Designing a minibinder against a Geomicrobium EpsF homolog

The target is a probable glucosyltransferase EpsF homolog from unclassified Geomicrobium.

Target sequence: MILVVLGTQELPFTRLLNDVNQMVEAGDINEKVIVQNGHTPAQAFQHLDAQAFFSYDEMDKLYDEAKLIISHGGTGSIITGVKKQKPVIAVPRRQEHGEHNDNHQLEIVEQFVSTGHVIGSGDLHQDVLTANEGFTPAPFTSGRDHIADMIRTFIQNKA

Starting binder: MIIKALKIYLDYIENDKPLTKEDIRILFDGFIELIGSPEEVEEAFDKRSENGLGPPDVEKMNVLLSMKLQ

The predicted pose of the binder on its target:
Amino acid sequence: MILVVLGTQELPFTRLLNDVNQMVEAGDINEKVIVQNGHTPAQAFQHLDAQAFFSYDEMDKLYDEAKLIISHGGTGSIITGVKKQKPVIAVPRRQEHGEHNDNHQLEIVEQFVSTGHVIGSGDLHQDVLTANEGFTPAPFTSGRDHIADMIRTFIQNKA
Amino acid sequence: MIIKALKIYLDYIENDKPLTKEDIRILFDGFIELIGSPEEVEEAFDKRSENGLGPPDVEKMNVLLSMKLQ
């Protein structure tokens, strides 16, 4: 099963749903596709099994069952998949497409790609192929000690 | 304010100090100011607690902070 996660953003991410639906239609995706579509209308996409919102326990179970996660660029949805050692394709919402009020998700996705945690080349078709060939995400760590040092430095520079 | 929020957060992650509701509000407001993305900050805080706003998820918040404080 493939899990697609759009998050809770009110602006539509129809572009991602259309791309995934077309890949199922073309035979590039052969698994069942379950979508957490949030506020994005999904009734037009015949190959997608969409539900706007799931409970925490339902989402946790879907992440466990998924062989692949295709996620918007939200930090929470990405981290949930990475912590479960699932292959995650991250597709950032973009301001230019009316999908987000800014391009902050692009920065989030670029960070996770650069550290080897997710796949996110900007080409979803290629990213699905990469995931199917086997993608092993880098281990996720909180970076607690490193972030504490960064916070201390920031405070000292403002003192 | 940003500095006050950062000091509270540092104590939280290093000393496992329980956060008061006032501390959580200070963190939330300060991190929105620092990070500049209210949506991402809001999603990093636990919303299933009573009164709607719980403590930050350390793993999510550390990602946002590391990107901003670099």

All structures and binding effects described here are computed predictions, not measurements.

What does D16R+E43K do to the starting binder, our first reference? The binder's loop residue D16 grazes the target's R144, and its E43, in helix 3, grazes the target's T8.

Result: The variant ranks about the same, so the reference stays. R16 finds no lasting partner and K43 only brushes the target's Q9 and H100, suggesting that neither contributes much.

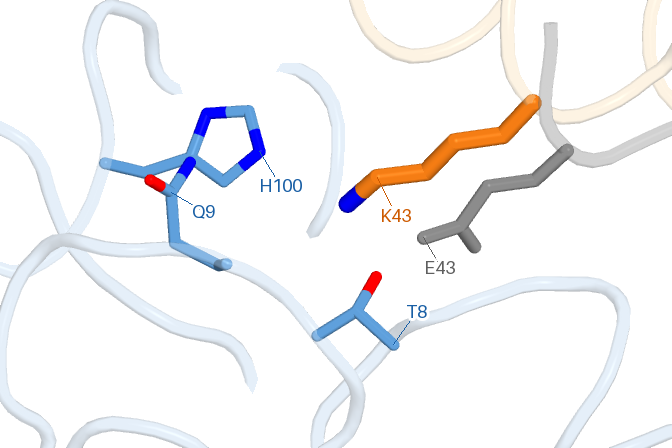
E43K beside the target's T8, Q9 and H100, with the old side chain gray, the new one orange and target residues blue. These views use one predicted model apiece and draw its polar contacts as dashes; some don't hold up in repeat predictions, and the text doesn't count them.

How does S49D+K60S fare? The binder's S49 lies in a loop without a regular partner, while K60, in helix 4, rests against the target's G76 and I79.

Result: The modelled interface improves, and this becomes the reference. D49 stays clear of the target, S60 meets its T75, and the binder's E40 and E43 gain contacts with Q105 and G74. A small residue at 60 may let the binder settle more closely, though neither change is tested alone.

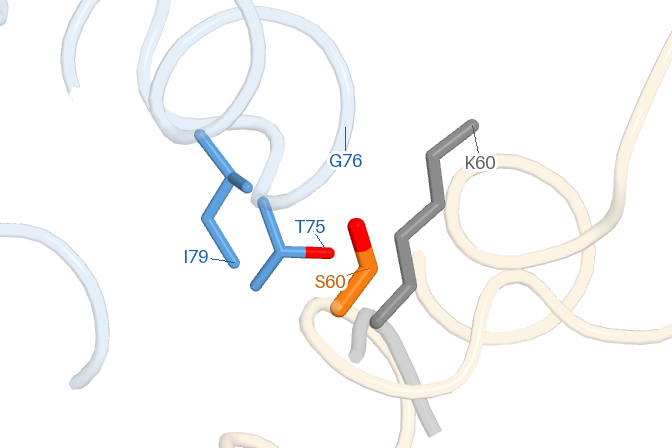
K60S with the target's T75, G76 and I79.

What follows from L10I+V63M? L10, in binder helix 1, lies against the target's A148 and I151, and V63 against its T75 and F112.

Result: The variant is far less likely to bind, by the model, and is dropped. No reliable binding arrangement emerges. Both changes remain hydrophobic, so shape may be the problem.

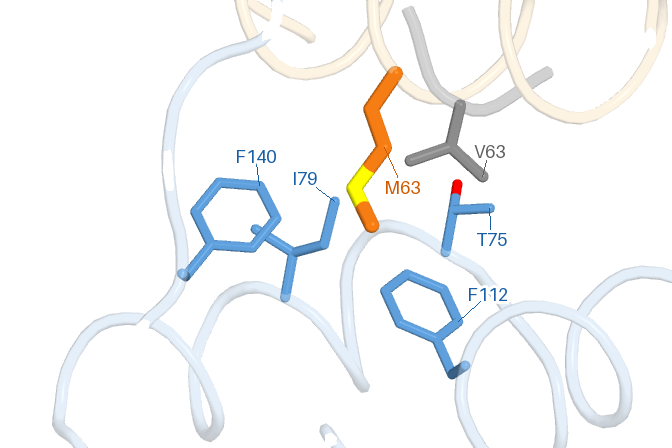
V63M overlaid on the reference's pose, with the target's T75, I79, F112 and F140.

What about K7I+I13E+E43Q? K7 touches the target's I155. I13 contacts A148 and R144, with a backbone hydrogen bond to the latter, and E43 contacts G74 and hydrogen-bonds to S77.

Result: It ranks worse and is set aside. E13 gains a salt bridge to R144 but leaves A148, while I7 and Q43 make only glancing contacts. The binder's S37 and E40 lose hydrogen bonds to D102 and Q9, and these losses may outweigh the new charge pair.

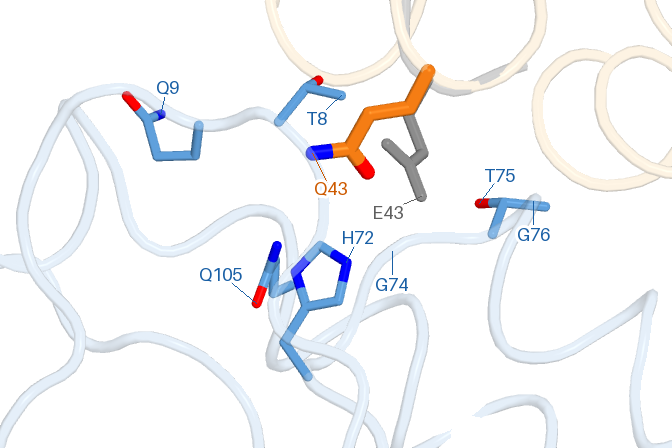
E43Q among the target's T8, Q9, H72, G74, T75, G76 and Q105.

What happens with E14D+E59A? The binder's E14 touches A148 and forms a salt bridge with R152, while its E59 touches I79 and F140 and pairs with K83.

Result: This is a much poorer predicted binder, and the reference stands. D14 keeps its salt bridge but no longer reaches A148. A59 retains its nonpolar neighbors but cannot pair with K83, a plausible part of the cost.

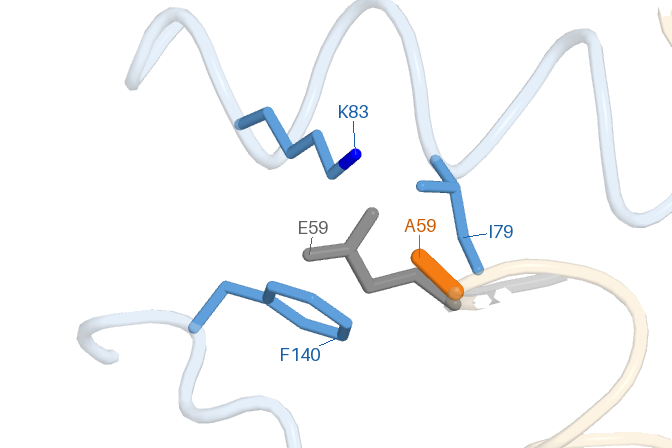
E59A near the target's I79, K83 and F140.

How does E14V+L34F compare? E14 pairs with the target's R152, and L34, in helix 2, just reaches its F154.

Result: The ranking is essentially unchanged, and neither change is kept. V14 gives up the salt bridge, while F34 sits more fully against F154. Either the effects cancel or both are small.

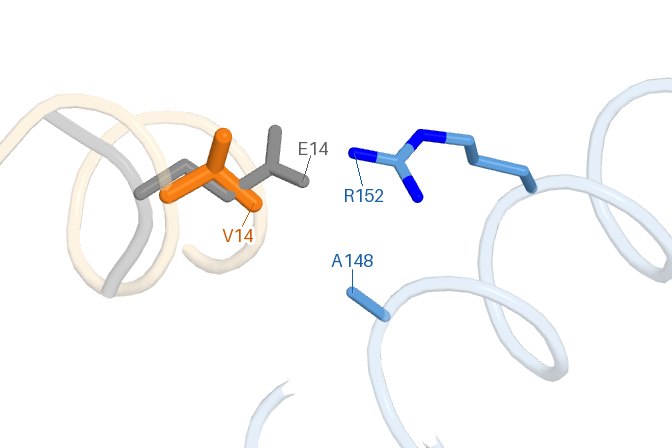
E14V beside the target's A148 and R152.

What does S60L+N62M do? In helix 4, S60 touches the target's T75 and N62 its I147.

Result: The modelled interface deteriorates sharply, so the variant is dropped. L60 meets T75, G76 and I79, and M62 extends to S142, G143 and R144. However, the binder's S37 and E40 lose their hydrogen bonds to D102 and Q9, so the added bulk may shift the binder.

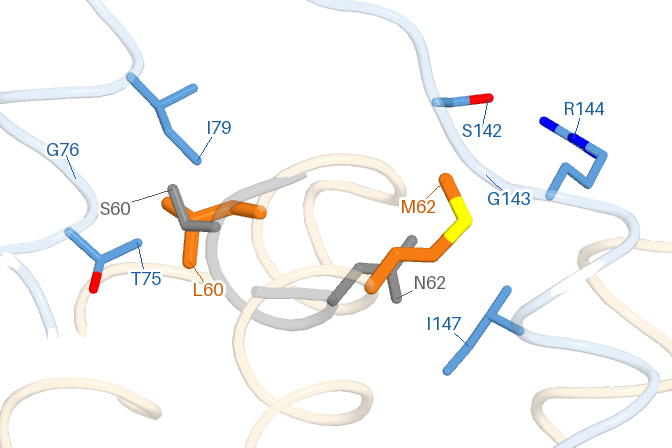
N62M and S60L with the target's T75, G76, I79, S142, G143, R144 and I147.

What comes of E59D+S66T? E59 pairs with the target's K83 beside I79 and F140, and S66 rests on its M150.

Result: The variant is a better predicted binder and becomes the reference. D59 preserves the salt bridge and also lies against K83, T66 stays on M150, and the binder's I2 regains F154. The shorter acid or threonine's extra methyl group may give a closer fit.

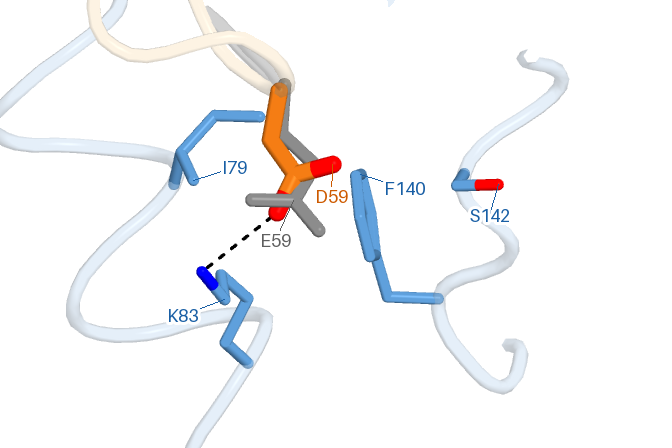
E59D with the target's I79, K83, F140 and S142.

How does I3E+E40V fare? I3 lies against the target's F154, I155 and K158. E40 hydrogen-bonds to Q9, H100 and Q105 and touches I108.

Result: Binding is less likely, by the model, and the reference stays. E3 retains only I155, and V40 only I108. Putting charge on a nonpolar patch and removing a polar network could both hurt.

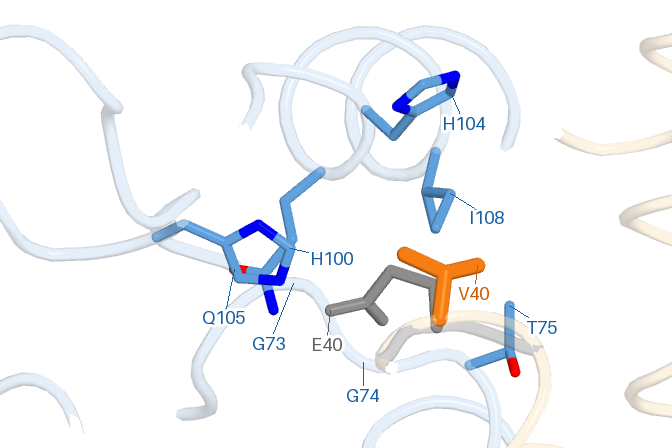
E40V among the target's G73, G74, T75, H100, H104, Q105 and I108.

What about K7E+F28R+E42L? K7 touches the target's I155, whereas F28 in helix 2 and E42 in helix 3 have no consistent target partners.

Result: It ranks better, and all three changes enter the reference. E7 only skims I155, R28 and L42 remain off the interface, and the binder's E43 trades its G74 contact for a hydrogen bond to T8. The contacts do not clearly explain the gain.

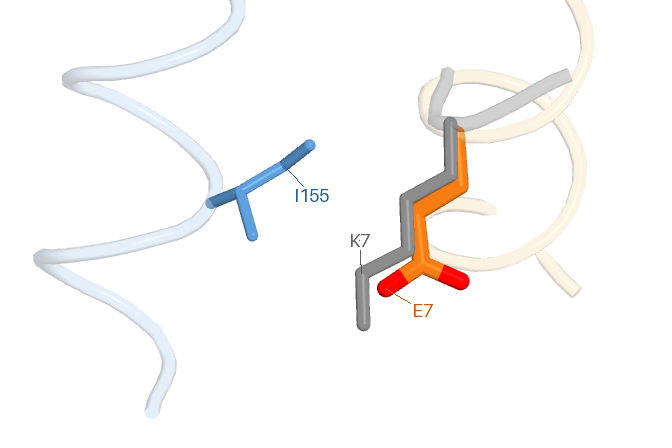
K7E beside the target's I155.

What happens with E14Q+E40K? E14 pairs with the target's R152, and E40 hydrogen-bonds to its Q9, H100 and Q105.

Result: The variant ranks far worse and is discarded. Q14 still hydrogen-bonds to R152. K40 forms a salt bridge with E107 but abandons the earlier hydrogen bonds, and the binder's S37 loses D102 and H104. Since position 14 tolerates valine in an earlier variant, the charge reversal is the likelier cause.

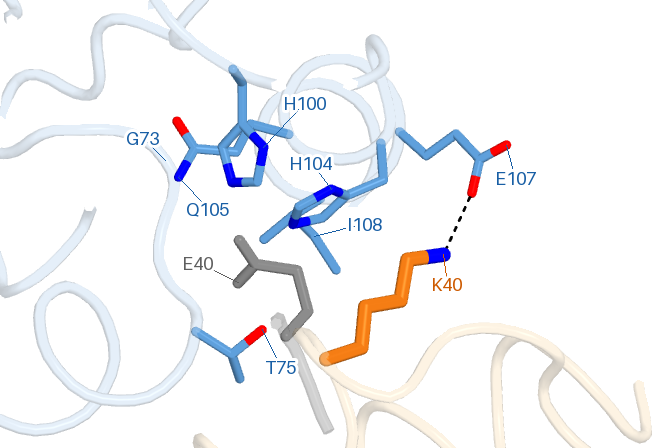
E40K with the target's G73, T75, H100, H104, Q105, E107 and I108.

How does E39I+D59Y+L64F compare? E39 touches the target's Q9 and H100 and hydrogen-bonds to N101, close to the like-charged D102. D59 pairs with K83, and L64 rests on T75 and I108.

Result: The modelled interface deteriorates greatly, and nothing is kept. I39 removes the like-charge encounter but also the N101 bond. Y59 reaches T141 and S142 but has no salt bridge, while F64 keeps leucine's partners. Lost polar pairing or added bulk may be responsible.

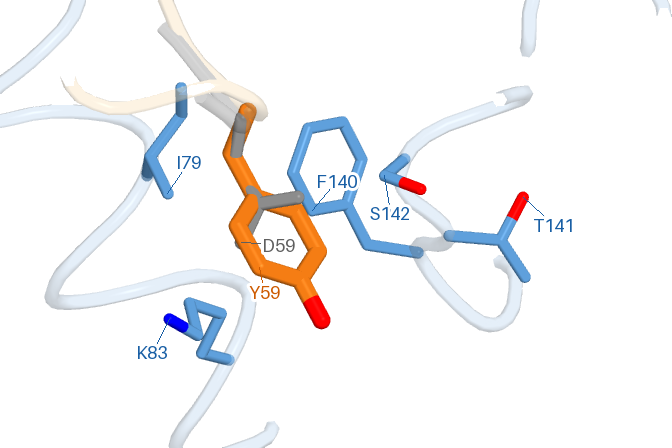
D59Y with the target's I79, K83, F140, T141 and S142.

What does L64R+L69K do? L64 contacts the target's T75 and I108, and L69, at the end of helix 4, contacts its M150, I151 and F154.

Result: This is a far poorer predicted binder and is dropped. The model cannot place it with confidence, probably because charged groups replace leucines on largely nonpolar surfaces.

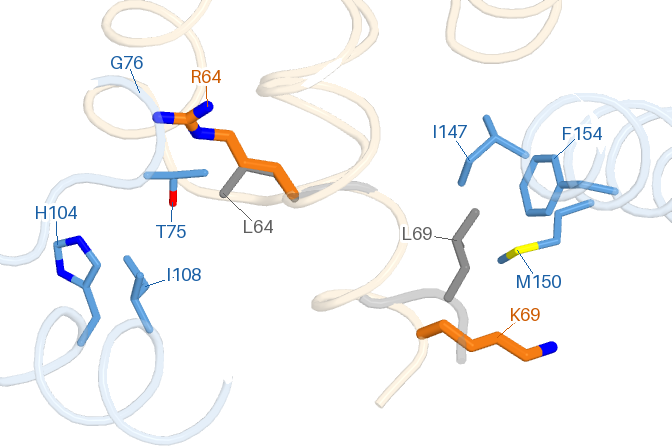
L69K and L64R with the target's T75, G76, H104, I108, I147, M150 and F154.

What follows from I35P+D59N+M67A? I35, in helix 2, brushes the target's H104, D59 pairs with K83, and M67 lies along E107, I108 and Q111.

Result: The variant is much less likely to bind, by the model, so the reference holds. No dependable placement is found. Proline may distort the helix, asparagine removes a charge and alanine covers less surface, but their effects cannot be separated.

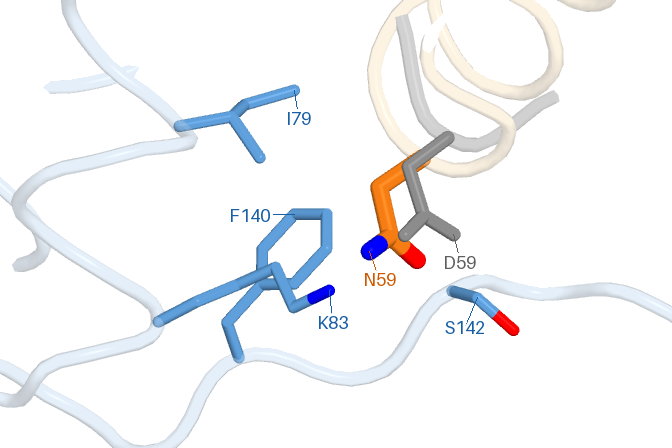
D59N near the target's I79, K83, F140 and S142.

What about E40D+S60T+L64K? E40 hydrogen-bonds to the target's Q9, H100 and Q105, S60 lightly touches T75, G76 and I79, and L64 rests on T75 and I108.

Result: It ranks far worse and is set aside. D40 loses those hydrogen bonds, suggesting that reach matters as well as charge. T60 meets T75, and K64 hydrogen-bonds to T75 but leaves I108.

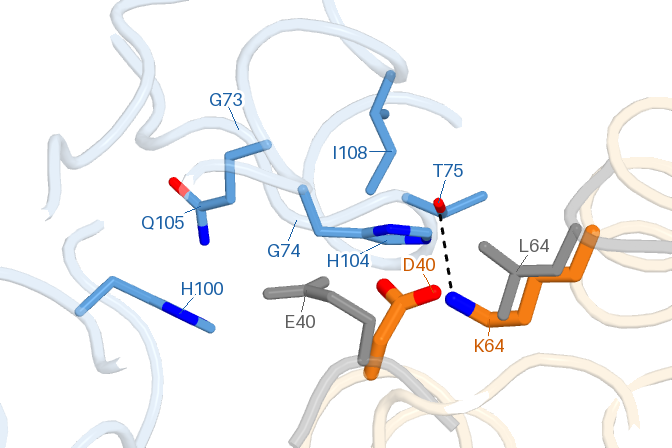
E40D and L64K with the target's G73, G74, T75, H100, H104, Q105 and I108.

How does I35T+E40K+L69M fare? I35 grazes the target's H104, E40 bonds to Q9, H100 and Q105, and L69 sits on M150, I151 and F154.

Result: The modelled interface deteriorates markedly, and the reference stays. T35 loses touch, M69 keeps leucine's partners, and K40 again pairs with E107. The binder's E43 takes up hydrogen bonds to H100, H104 and Q105, apparently without making up for the loss of E40.

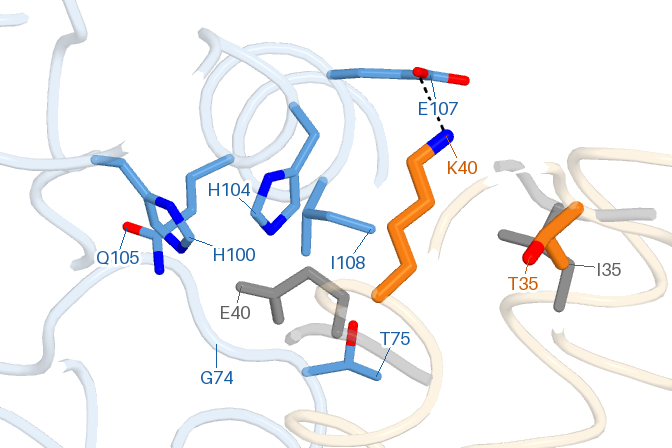
E40K and I35T with the target's G74, T75, H100, H104, Q105, E107 and I108.

What happens with L10Y+E14D? L10 lies against the target's A148 and I151, while E14 touches A148 and pairs with R152.

Result: The variant is a much poorer predicted binder and is dropped. Y10 keeps leucine's partners and hydrogen-bonds to R152, while D14 has no salt bridge and sits near the target's acidic D145. Because D14 pairs with R152 in an earlier variant, the tyrosine may be displacing it.

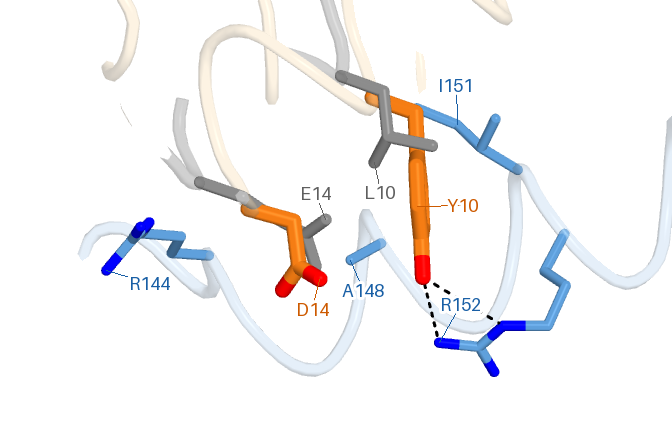
L10Y and E14D with the target's R144, A148, I151 and R152.

The best design overall carries K7E+F28R+E42L+S49D+E59D+K60S+S66T. It ranks far better than the start, and its interface is predicted with confidence.

Final binder: MIIKALEIYLDYIENDKPLTKEDIRILRDGFIELIGSPEEVLEAFDKRDENGLGPPDVDSMNVLLTMKLQ

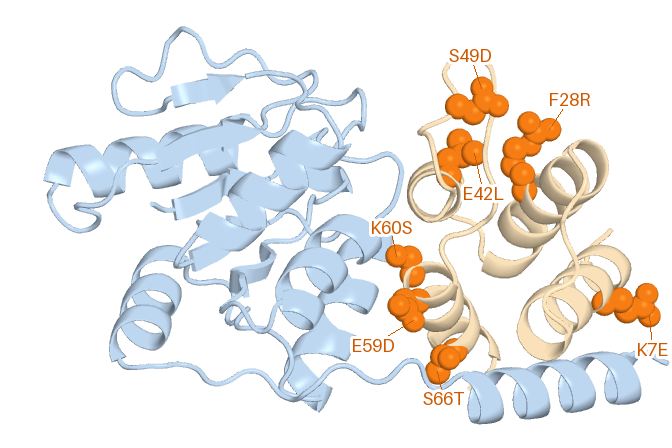
The final complex, with the target pale blue, the binder pale orange and side chains that differ from the start as orange spheres.

The predictions favor nonpolar side chains along the target's helix bearing I147, M150, I151, F154 and I155, supplied by the binder's I2, I3, L6, Y9, L10, L65 and L69, with T66 on M150. The binder's V63, L64 and M67 similarly cover the target's T75, I108 and F112. Among polar positions, they favor glutamate at 40 to reach the target's Q9, H100 and Q105, an acid at 59 facing K83, and a small serine at 60. The salt bridge from the binder's E14 to R152 appears more negotiable.

Because the changes come in groups, these preferences are inferences. The predictions argue against charge at binder positions 3, 64 and 69, reshaping L10 or V63, adding bulk at 60 and 62, and shortening E40 or reversing its charge. Extra contacts do not by themselves make a better predicted binder when existing ones are given up.